# Mutating a nanobody against a DUF4406 protein

Target, a DUF4406 domain-containing protein from Porphyromonas levii: MKQRIYISGPISGIPFDEAKIRFELAELKLRTAYPNAKMVNPTKHPLPKGMRWEWYMLIDLFLLSFCTHIYQLEGWENSDGAVIEERWSQHMKIKKVLLEPEKSLEKK

Starting nanobody: EVQLVESGGGLVQTGDSLRLSCAASGSGSNTYSMAWFRQAPGKQRELVARVGPLGRTDYADFAKVRFTISRDTAKQTVYLQMSSLRPEDTAVYYCAVLRPGEDYWGQGTQVTVSS

The two are predicted to dock like this:
């Protein structure tokens, strides 16, 4: 079966340029580890300017609902959006991705 | 768009406390994360603290014990209570509204801590 991996972590809680970099790096690692999986990277959505956080969150939960796996970036525990995604993934029985330890990223 | 007005900076002595305020106004400012960053001369801008739309907070390691971020969502205002200030805390402190693809920044308020 084709895996579909949702990348979860802080987006609206950090500068967006930093979020994009973190999510893109995670996507590269996941493509190396799971070359046949499809990636869902929420920093890549074309979204209208000025969209309320609640609508952004609903769109992300909709996308997560079609995923088979979730990969959680460091810091997700302190992100309101990522905590909701964790709770939703548990309810939907979406499996967590486990990658080997990573030491190239520092918490910001 | 979103406009941010910082206040509360100034010159203080080591050990003092200082409270920074940041009022946000404008379309779409009311539901996203707000944060404080700082930039000392010759250094990169760094996170001090942030608070999410549902109230979760996150702090840089240096700030965890001495600083407290809080938010009045009705007034769209974020506060940074700084205690036990040190000369190393001397920096321009910036308020930010962090929206996906659309970050907004204040002009900054200077905090100077003398020894």
């Amino acid at each position: 079966m084709k895996q579909r991996i949702y990348i979860s972590g802080p987006i609206s809680g950090i500068p967006f340029d930093e979020a994009k970099i973190r999510f893109e790096l995670a996507e590269l690692k996941l493509r190396t580890a799971y070359p046949n999986a499809k990636m869902v990277n929420p920093t890549k959505h074309p979204l209208p300017k000025g969209m309320r956080w609640e609508w952004y969150m609903l769109i992300d939960l909709f996308l997560l609902s079609f995923c088979t796996h979730i990969y959680q970036l460091e810091g997700w525990e302190n992100s309101d959006g990522a905590v909701i995604e964790e709770r939703w993934s548990q309810h939907m029985k979406i499996k967590k991705v486990l990658l080997e330890p990573e030491k190239s990223l520092e918490k910001k | 768009e979103v406009q941010l007005v910082e206040s509360g900076g100034g010159l203080v002595q080591t050990g003092d406390s200082l409270r920074l305020s940041c009022a946000a106004s404008g379309s779409g400012s009311n539901t996203y994360s707000m944060a404080w960053f700082r930039q000392a001369p010759g250094k990169q801008r760094e996170l001090v603290a942030r608070v999410g739309p549902l109230g979760r907070t996150d702090y840089a390691d240096f700030a965890k014990v001495r600083f407290t971020i809080s938010r009045d969502t009705a007034k769209q205002t974020v506060y940074l209570q700084m205690s036990s200030l040190r000369p190393e805390d001397t920096a321009v402190y910036y308020c930010a509204v962090l929206r996906p693809g659309e970050d907004y920044w204040g002009q900054g308020t200077q905090v100077t801590v003398s020894s």

The site is mostly loops, around the target's Ile11 to Pro15, Leu47 to Arg52 and Glu77 to Ser79, with helices supplying Phe16, Trp53, Tyr56 and Asp80. All three nanobody CDRs reach it. Numbering runs sequentially along each chain, not by an antibody scheme.

Every structure and outcome here is a computed prediction, with no assay behind it. Each candidate is compared with the working design, the best one so far.

## Glycine 101 to proline

Mutating CDR3's glycine 101 to proline is predicted to impair binding severely. The glycine only grazes the target's Phe16, and the mutant cannot be placed reliably. Proline may forbid a backbone shape the loop needs.

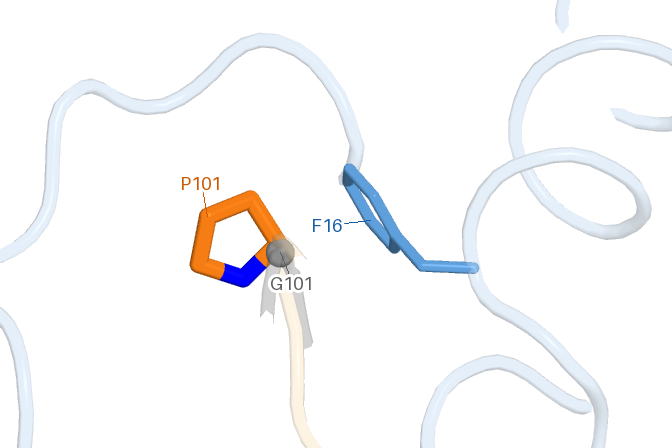
Glycine 101 to proline, overlaid on the earlier pose near target Phe16, with the old side chain gray, the new one orange and target residues blue. Only one of the repeated predictions is pictured each time, with dashes for its possible hydrogen bonds; the text follows the consensus of the predictions, so the two can differ.

## Arginine 99 to isoleucine

With arginine 99 changed to isoleucine, computed binding holds level. The CDR3 arginine rests against the target's Gly50, whereas isoleucine finds no lasting partner, and the binder's Tyr32 loses its hydrogen bond to the target's Trp53 backbone. The arginine seems dispensable, but the starting design stays.

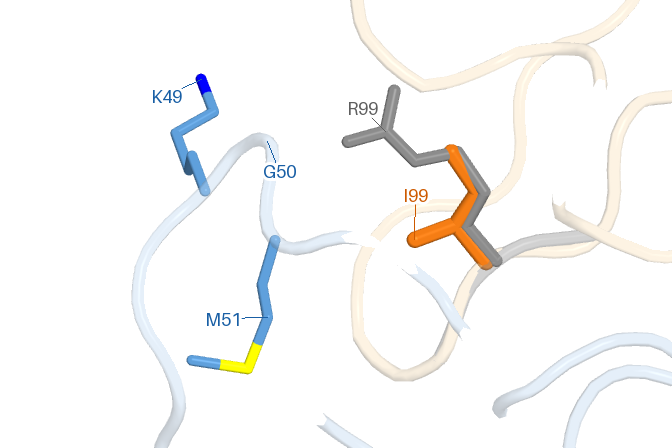
Arginine 99 to isoleucine, with target Lys49, Gly50 and Met51.

## Arginine 50 to threonine

Arginine 50 to threonine, in CDR2, scores about even with the working design. The arginine hydrogen-bonds to the target's Gly13 backbone, which the short threonine hardly reaches. The binder's Arg99 also leaves target Gly50, but new contacts, from Thr31 to target Arg52 and Leu98 to target Ser12, may compensate.

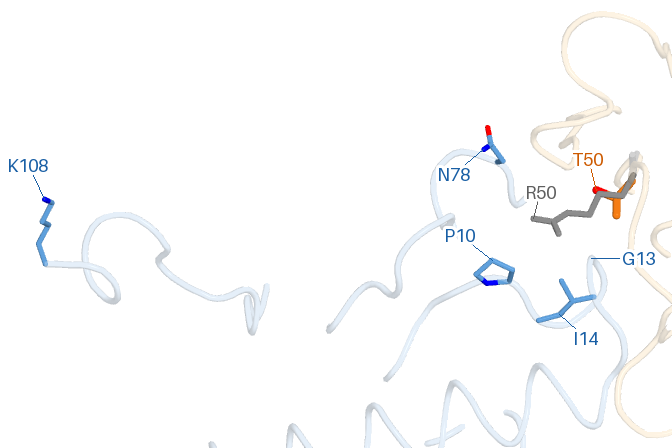
Arginine 50 to threonine, with target residues including Gly13, Ile14 and Asn78.

## Glutamate 102 to aspartate

Changing glutamate 102 to aspartate is expected neither to help nor to hurt. This CDR3 glutamate lies against the target's Lys49 and hydrogen-bonds to its Gly50 backbone. The shorter acid makes a salt bridge with Lys49 instead, while the binder's Pro100 slips off target Ser12, apparently an even trade.

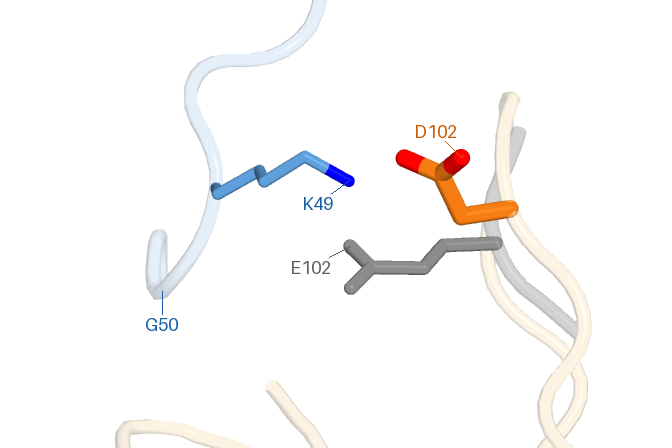
Glutamate 102 to aspartate, with target Lys49 and Gly50.

## Glycine 55 to methionine

Glycine 55 to methionine performs much like the working design in silico. The CDR2 glycine's backbone hydrogen-bonds to the target's Asp80, which methionine only brushes. Neighboring binder residues also hold Asp80, perhaps making that bond expendable.

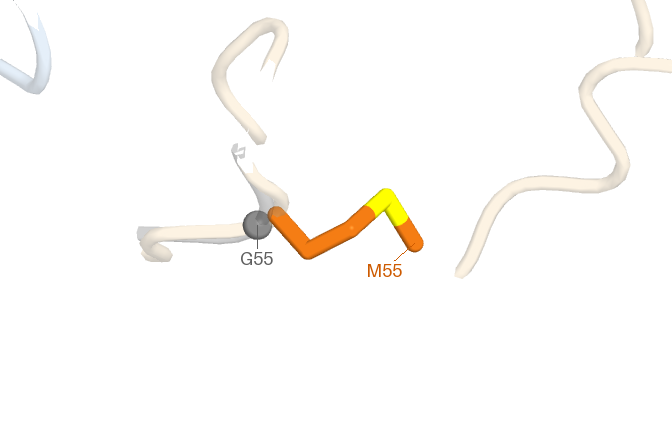
Glycine 55 to methionine, with no target residue close enough to be drawn.

## Arginine 99 to glutamine

Arginine 99 to glutamine is predicted to improve binding, and this candidate becomes the working design. Glutamine gives up the contact with target Gly50 and merely skims Phe16. Elsewhere, the binder's Thr31 settles against target Arg52, and Glu102 forms a salt bridge with target Lys49. Removing a positive charge near these basic residues cannot be the whole explanation, since isoleucine does that too. A neutral, polar side chain may suit the loop better.

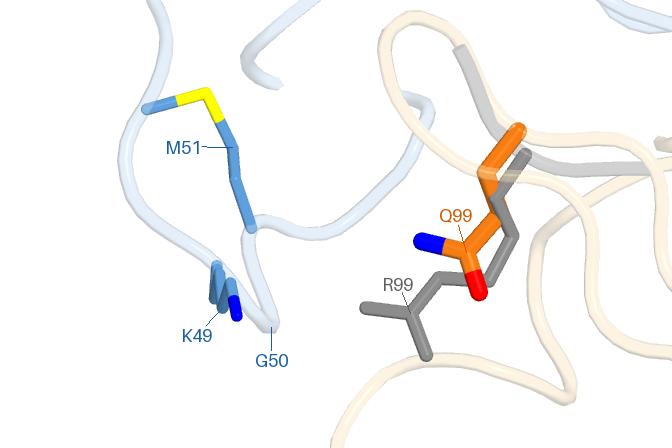
Arginine 99 to glutamine, with target Lys49, Gly50 and Met51.

## Threonine 31 to glutamate

Computed binding goes down when CDR1's threonine 31 becomes glutamate. Threonine touches the target's Arg52 and hydrogen-bonds to its Trp53 backbone. Glutamate makes a salt bridge with Arg52 but loses that hydrogen bond and sits near the target's Glu54, so repulsion probably offsets the gain. The binder's Tyr32 and Pro100 also lose their packing against target Met51 and Phe16, respectively.

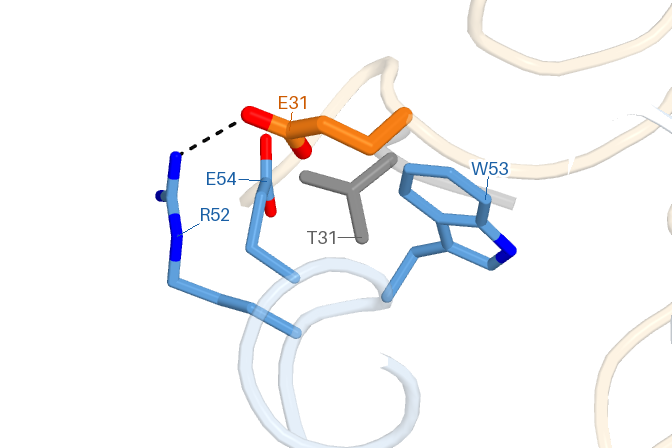
Threonine 31 to glutamate, with target Arg52, Trp53 and Glu54.

## Glycine 52 to arginine

Glycine 52 to arginine leaves predicted binding essentially unchanged. Where the CDR2 glycine scarcely meets the target's Asp80, arginine lies along Asn78 and Asp80 and hydrogen-bonds to the Asn78 backbone. Losses may cancel this, as the binder's Asp58 leaves Asn78 and Pro100 leaves target Phe16.

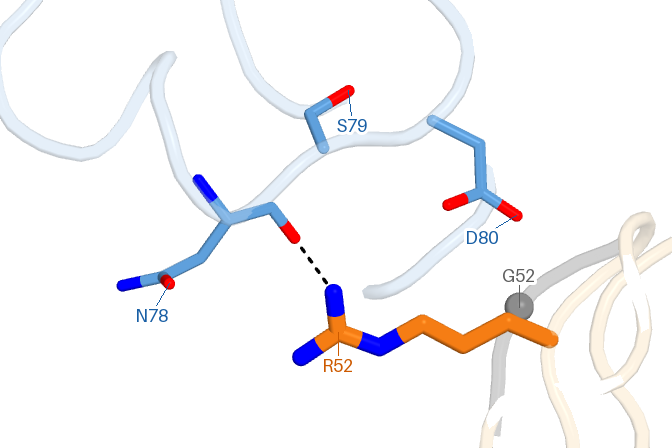
Glycine 52 to arginine, with target Asn78, Ser79 and Asp80.

## Tyrosine 32 to histidine

Replacing CDR1's tyrosine 32 with histidine scores on a par with the working design. Tyrosine spreads over the target's Ser12, Met51, Arg52 and Trp53. The smaller ring contacts Trp53 and Tyr56 and keeps the hydrogen bond to the Met51 backbone, which seems enough, although the binder's Pro100 loses target Phe16.

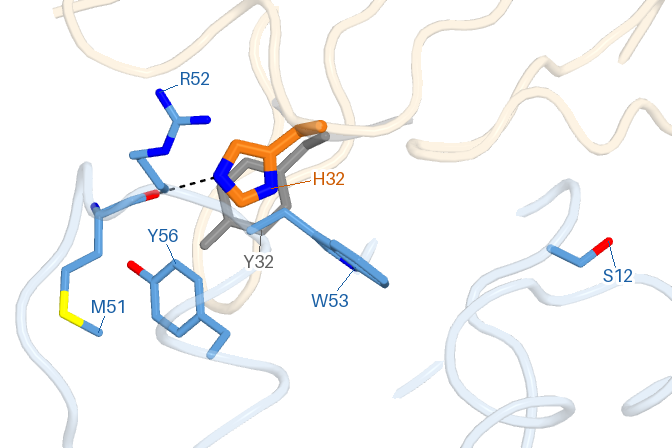
Tyrosine 32 to histidine, with target Ser12, Met51, Arg52, Trp53 and Tyr56.

## Leucine 98 to phenylalanine

Leucine 98 to phenylalanine, in CDR3, makes no appreciable difference in silico. Both cover the target's Gly13 and Ile14, and the ring extends to Pro15. Its bulk may crowd the neighbors, since the binder's Ser33 loses its hydrogen bond to the target's Ser12 backbone and Pro100 comes off target Ile11.

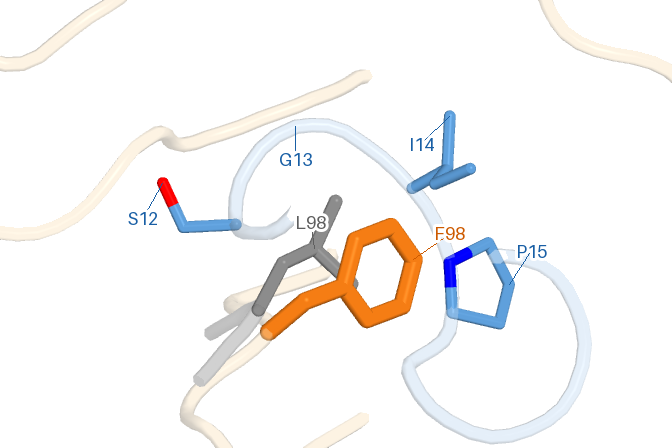
Leucine 98 to phenylalanine, with target Ser12, Gly13, Ile14 and Pro15.

## Glycine 101 to leucine

The candidate with glycine 101 changed to leucine underperforms in silico. Leucine sits against the target's Phe16, which glycine only grazes, but the binder's Pro100 loses that ring and Thr31 loses target Arg52. Together with the proline result, this suggests the loop needs glycine's flexibility or small size.

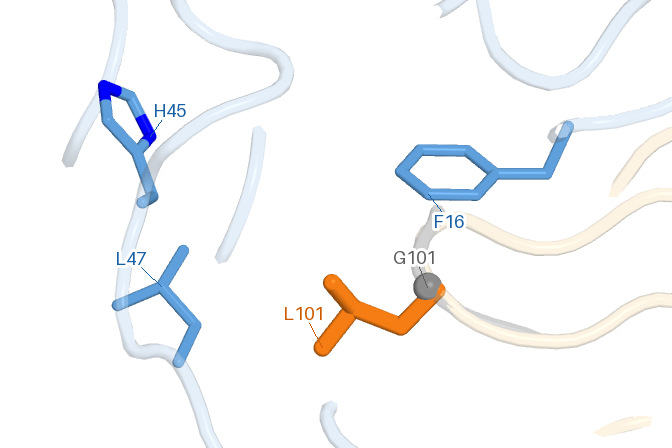
Glycine 101 to leucine, with target Phe16, His45 and Leu47.

## Leucine 54 to tyrosine

Leucine 54 to tyrosine scores far below the working design. The CDR2 leucine nestles against the target's Trp53 and Asp80, and its backbone hydrogen-bonds to Asp80. With tyrosine no trustworthy pose emerges, so it is only an inference that the ring is too large for this spot.

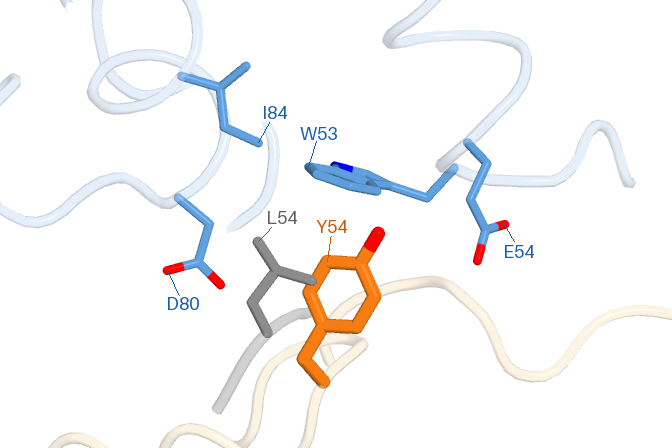
Leucine 54 to tyrosine, with target Trp53, Glu54, Asp80 and Ile84.

## Glycine 28 to proline

Mutating glycine 28 to proline is expected to hurt binding. The CDR1 glycine is at the fringe of the target's Gly50, proline makes no consistent contact, and the binder's Pro100 loses target Phe16. These changes explain little, though proline may stiffen CDR1 unfavorably.

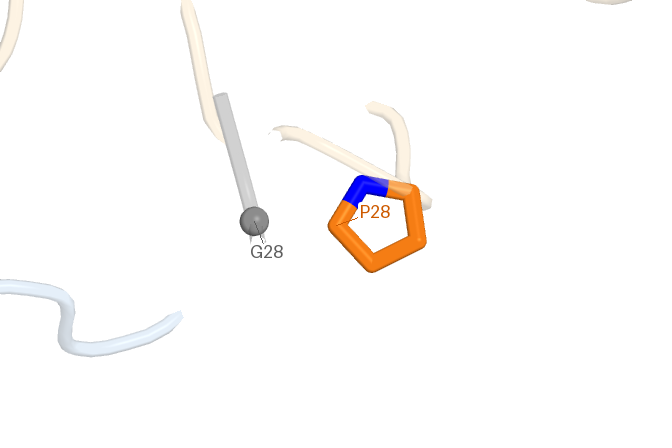
Glycine 28 to proline, with the old binder overlaid on the new pose and no target residue near enough to draw.

## Glutamate 102 to glycine

Computed binding barely moves when glutamate 102 becomes glycine. The salt bridge to the target's Lys49 disappears, leaving only glancing contact with Lys49 and Phe16, while the binder's Tyr104 moves against the lysine. The bridge therefore looks replaceable.

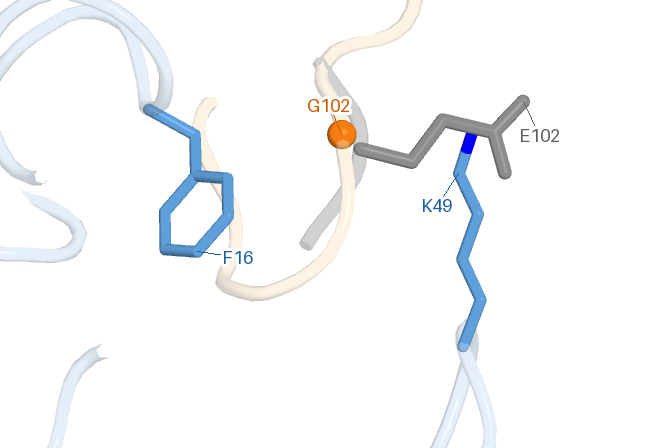
Glutamate 102 to glycine, with target Phe16 and Lys49.

## Glycine 52 to lysine

Glycine 52 to lysine outperforms the working design in silico and is carried forward. In place of glycine's faint contact with target Asp80, lysine hydrogen-bonds to both the backbone and side chain of Asn78. The binder's Arg56 gains a hydrogen bond to the target's Glu77 backbone, while Asp58 stops packing against Asn78. Arginine brings the same charge without benefit, so the fit of lysine's compact amine probably matters.

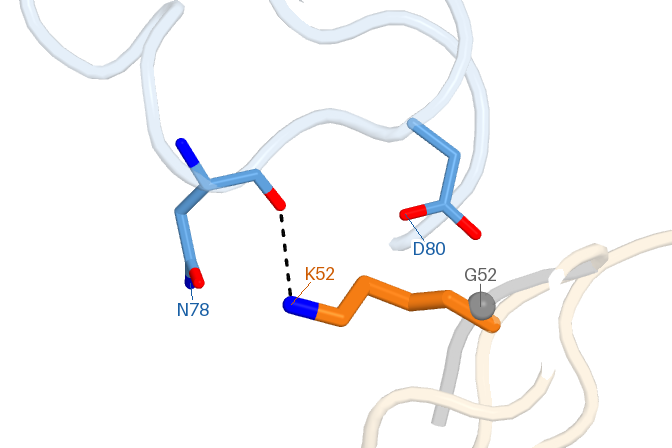
Glycine 52 to lysine, with target Asn78 and Asp80.

## Serine 33 to alanine

With CDR1's serine 33 mutated to alanine, computed binding goes up, and the mutation is kept. By now the serine only lightly touches the target's Ser12 and Gly13, whereas alanine hydrogen-bonds to Ser12 through its own backbone. Dropping the hydroxyl may let the main chain sit closer.

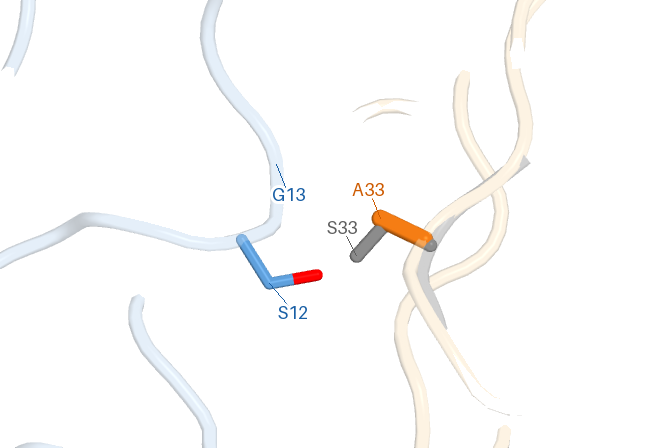
Serine 33 to alanine, with target Ser12 and Gly13.

## The resulting design

The best design combines arginine 99 to glutamine, glycine 52 to lysine and serine 33 to alanine. It scores far above the start, with moderate confidence in its predicted interface.

Final nanobody: EVQLVESGGGLVQTGDSLRLSCAASGSGSNTYAMAWFRQAPGKQRELVARVKPLGRTDYADFAKVRFTISRDTAKQTVYLQMSSLRPEDTAVYYCAVLQPGEDYWGQGTQVTVSS

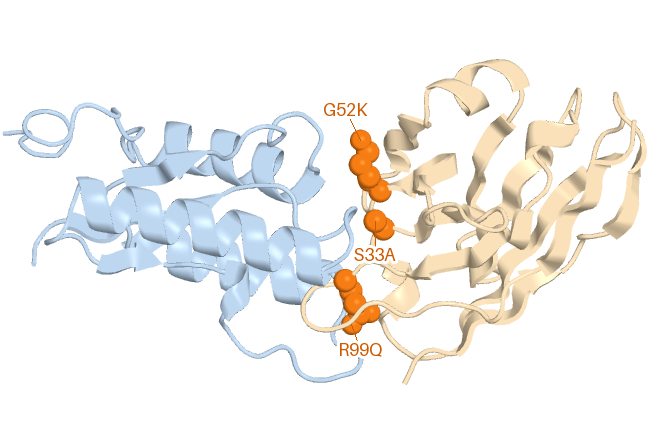
The final complex, with the target pale blue, the binder pale orange and the mutated side chains as orange spheres.

## What this target wants from a binder

The predictions favor hydrogen bonds to the target's backbone, supported by close nonpolar packing. In CDR1, Thr31 and a ring at 32, tyrosine or histidine, hold the target's Met51 to Trp53, while a small alanine at 33 suits target Ser12. In CDR2, Pro53 and Leu54 lie against target Trp53 and Asp80, Arg56 pairs with Asp80, and lysine at 52 engages target Asn78. In CDR3, a hydrophobic residue at 98, along with Pro100 and Asp103, covers the target's Ile11 to Phe16, and glutamine is preferred at 99. Binder positions 50, 55 and 102 tolerate the substitutions tried.

The predictions disfavor replacing the binder's Gly101 with proline or leucine, and putting proline at 28, tyrosine at 54, or glutamate at 31 beside the target's Glu54. Added bulk or a new salt bridge does not by itself improve predicted binding, so each is best judged alongside the contacts it displaces.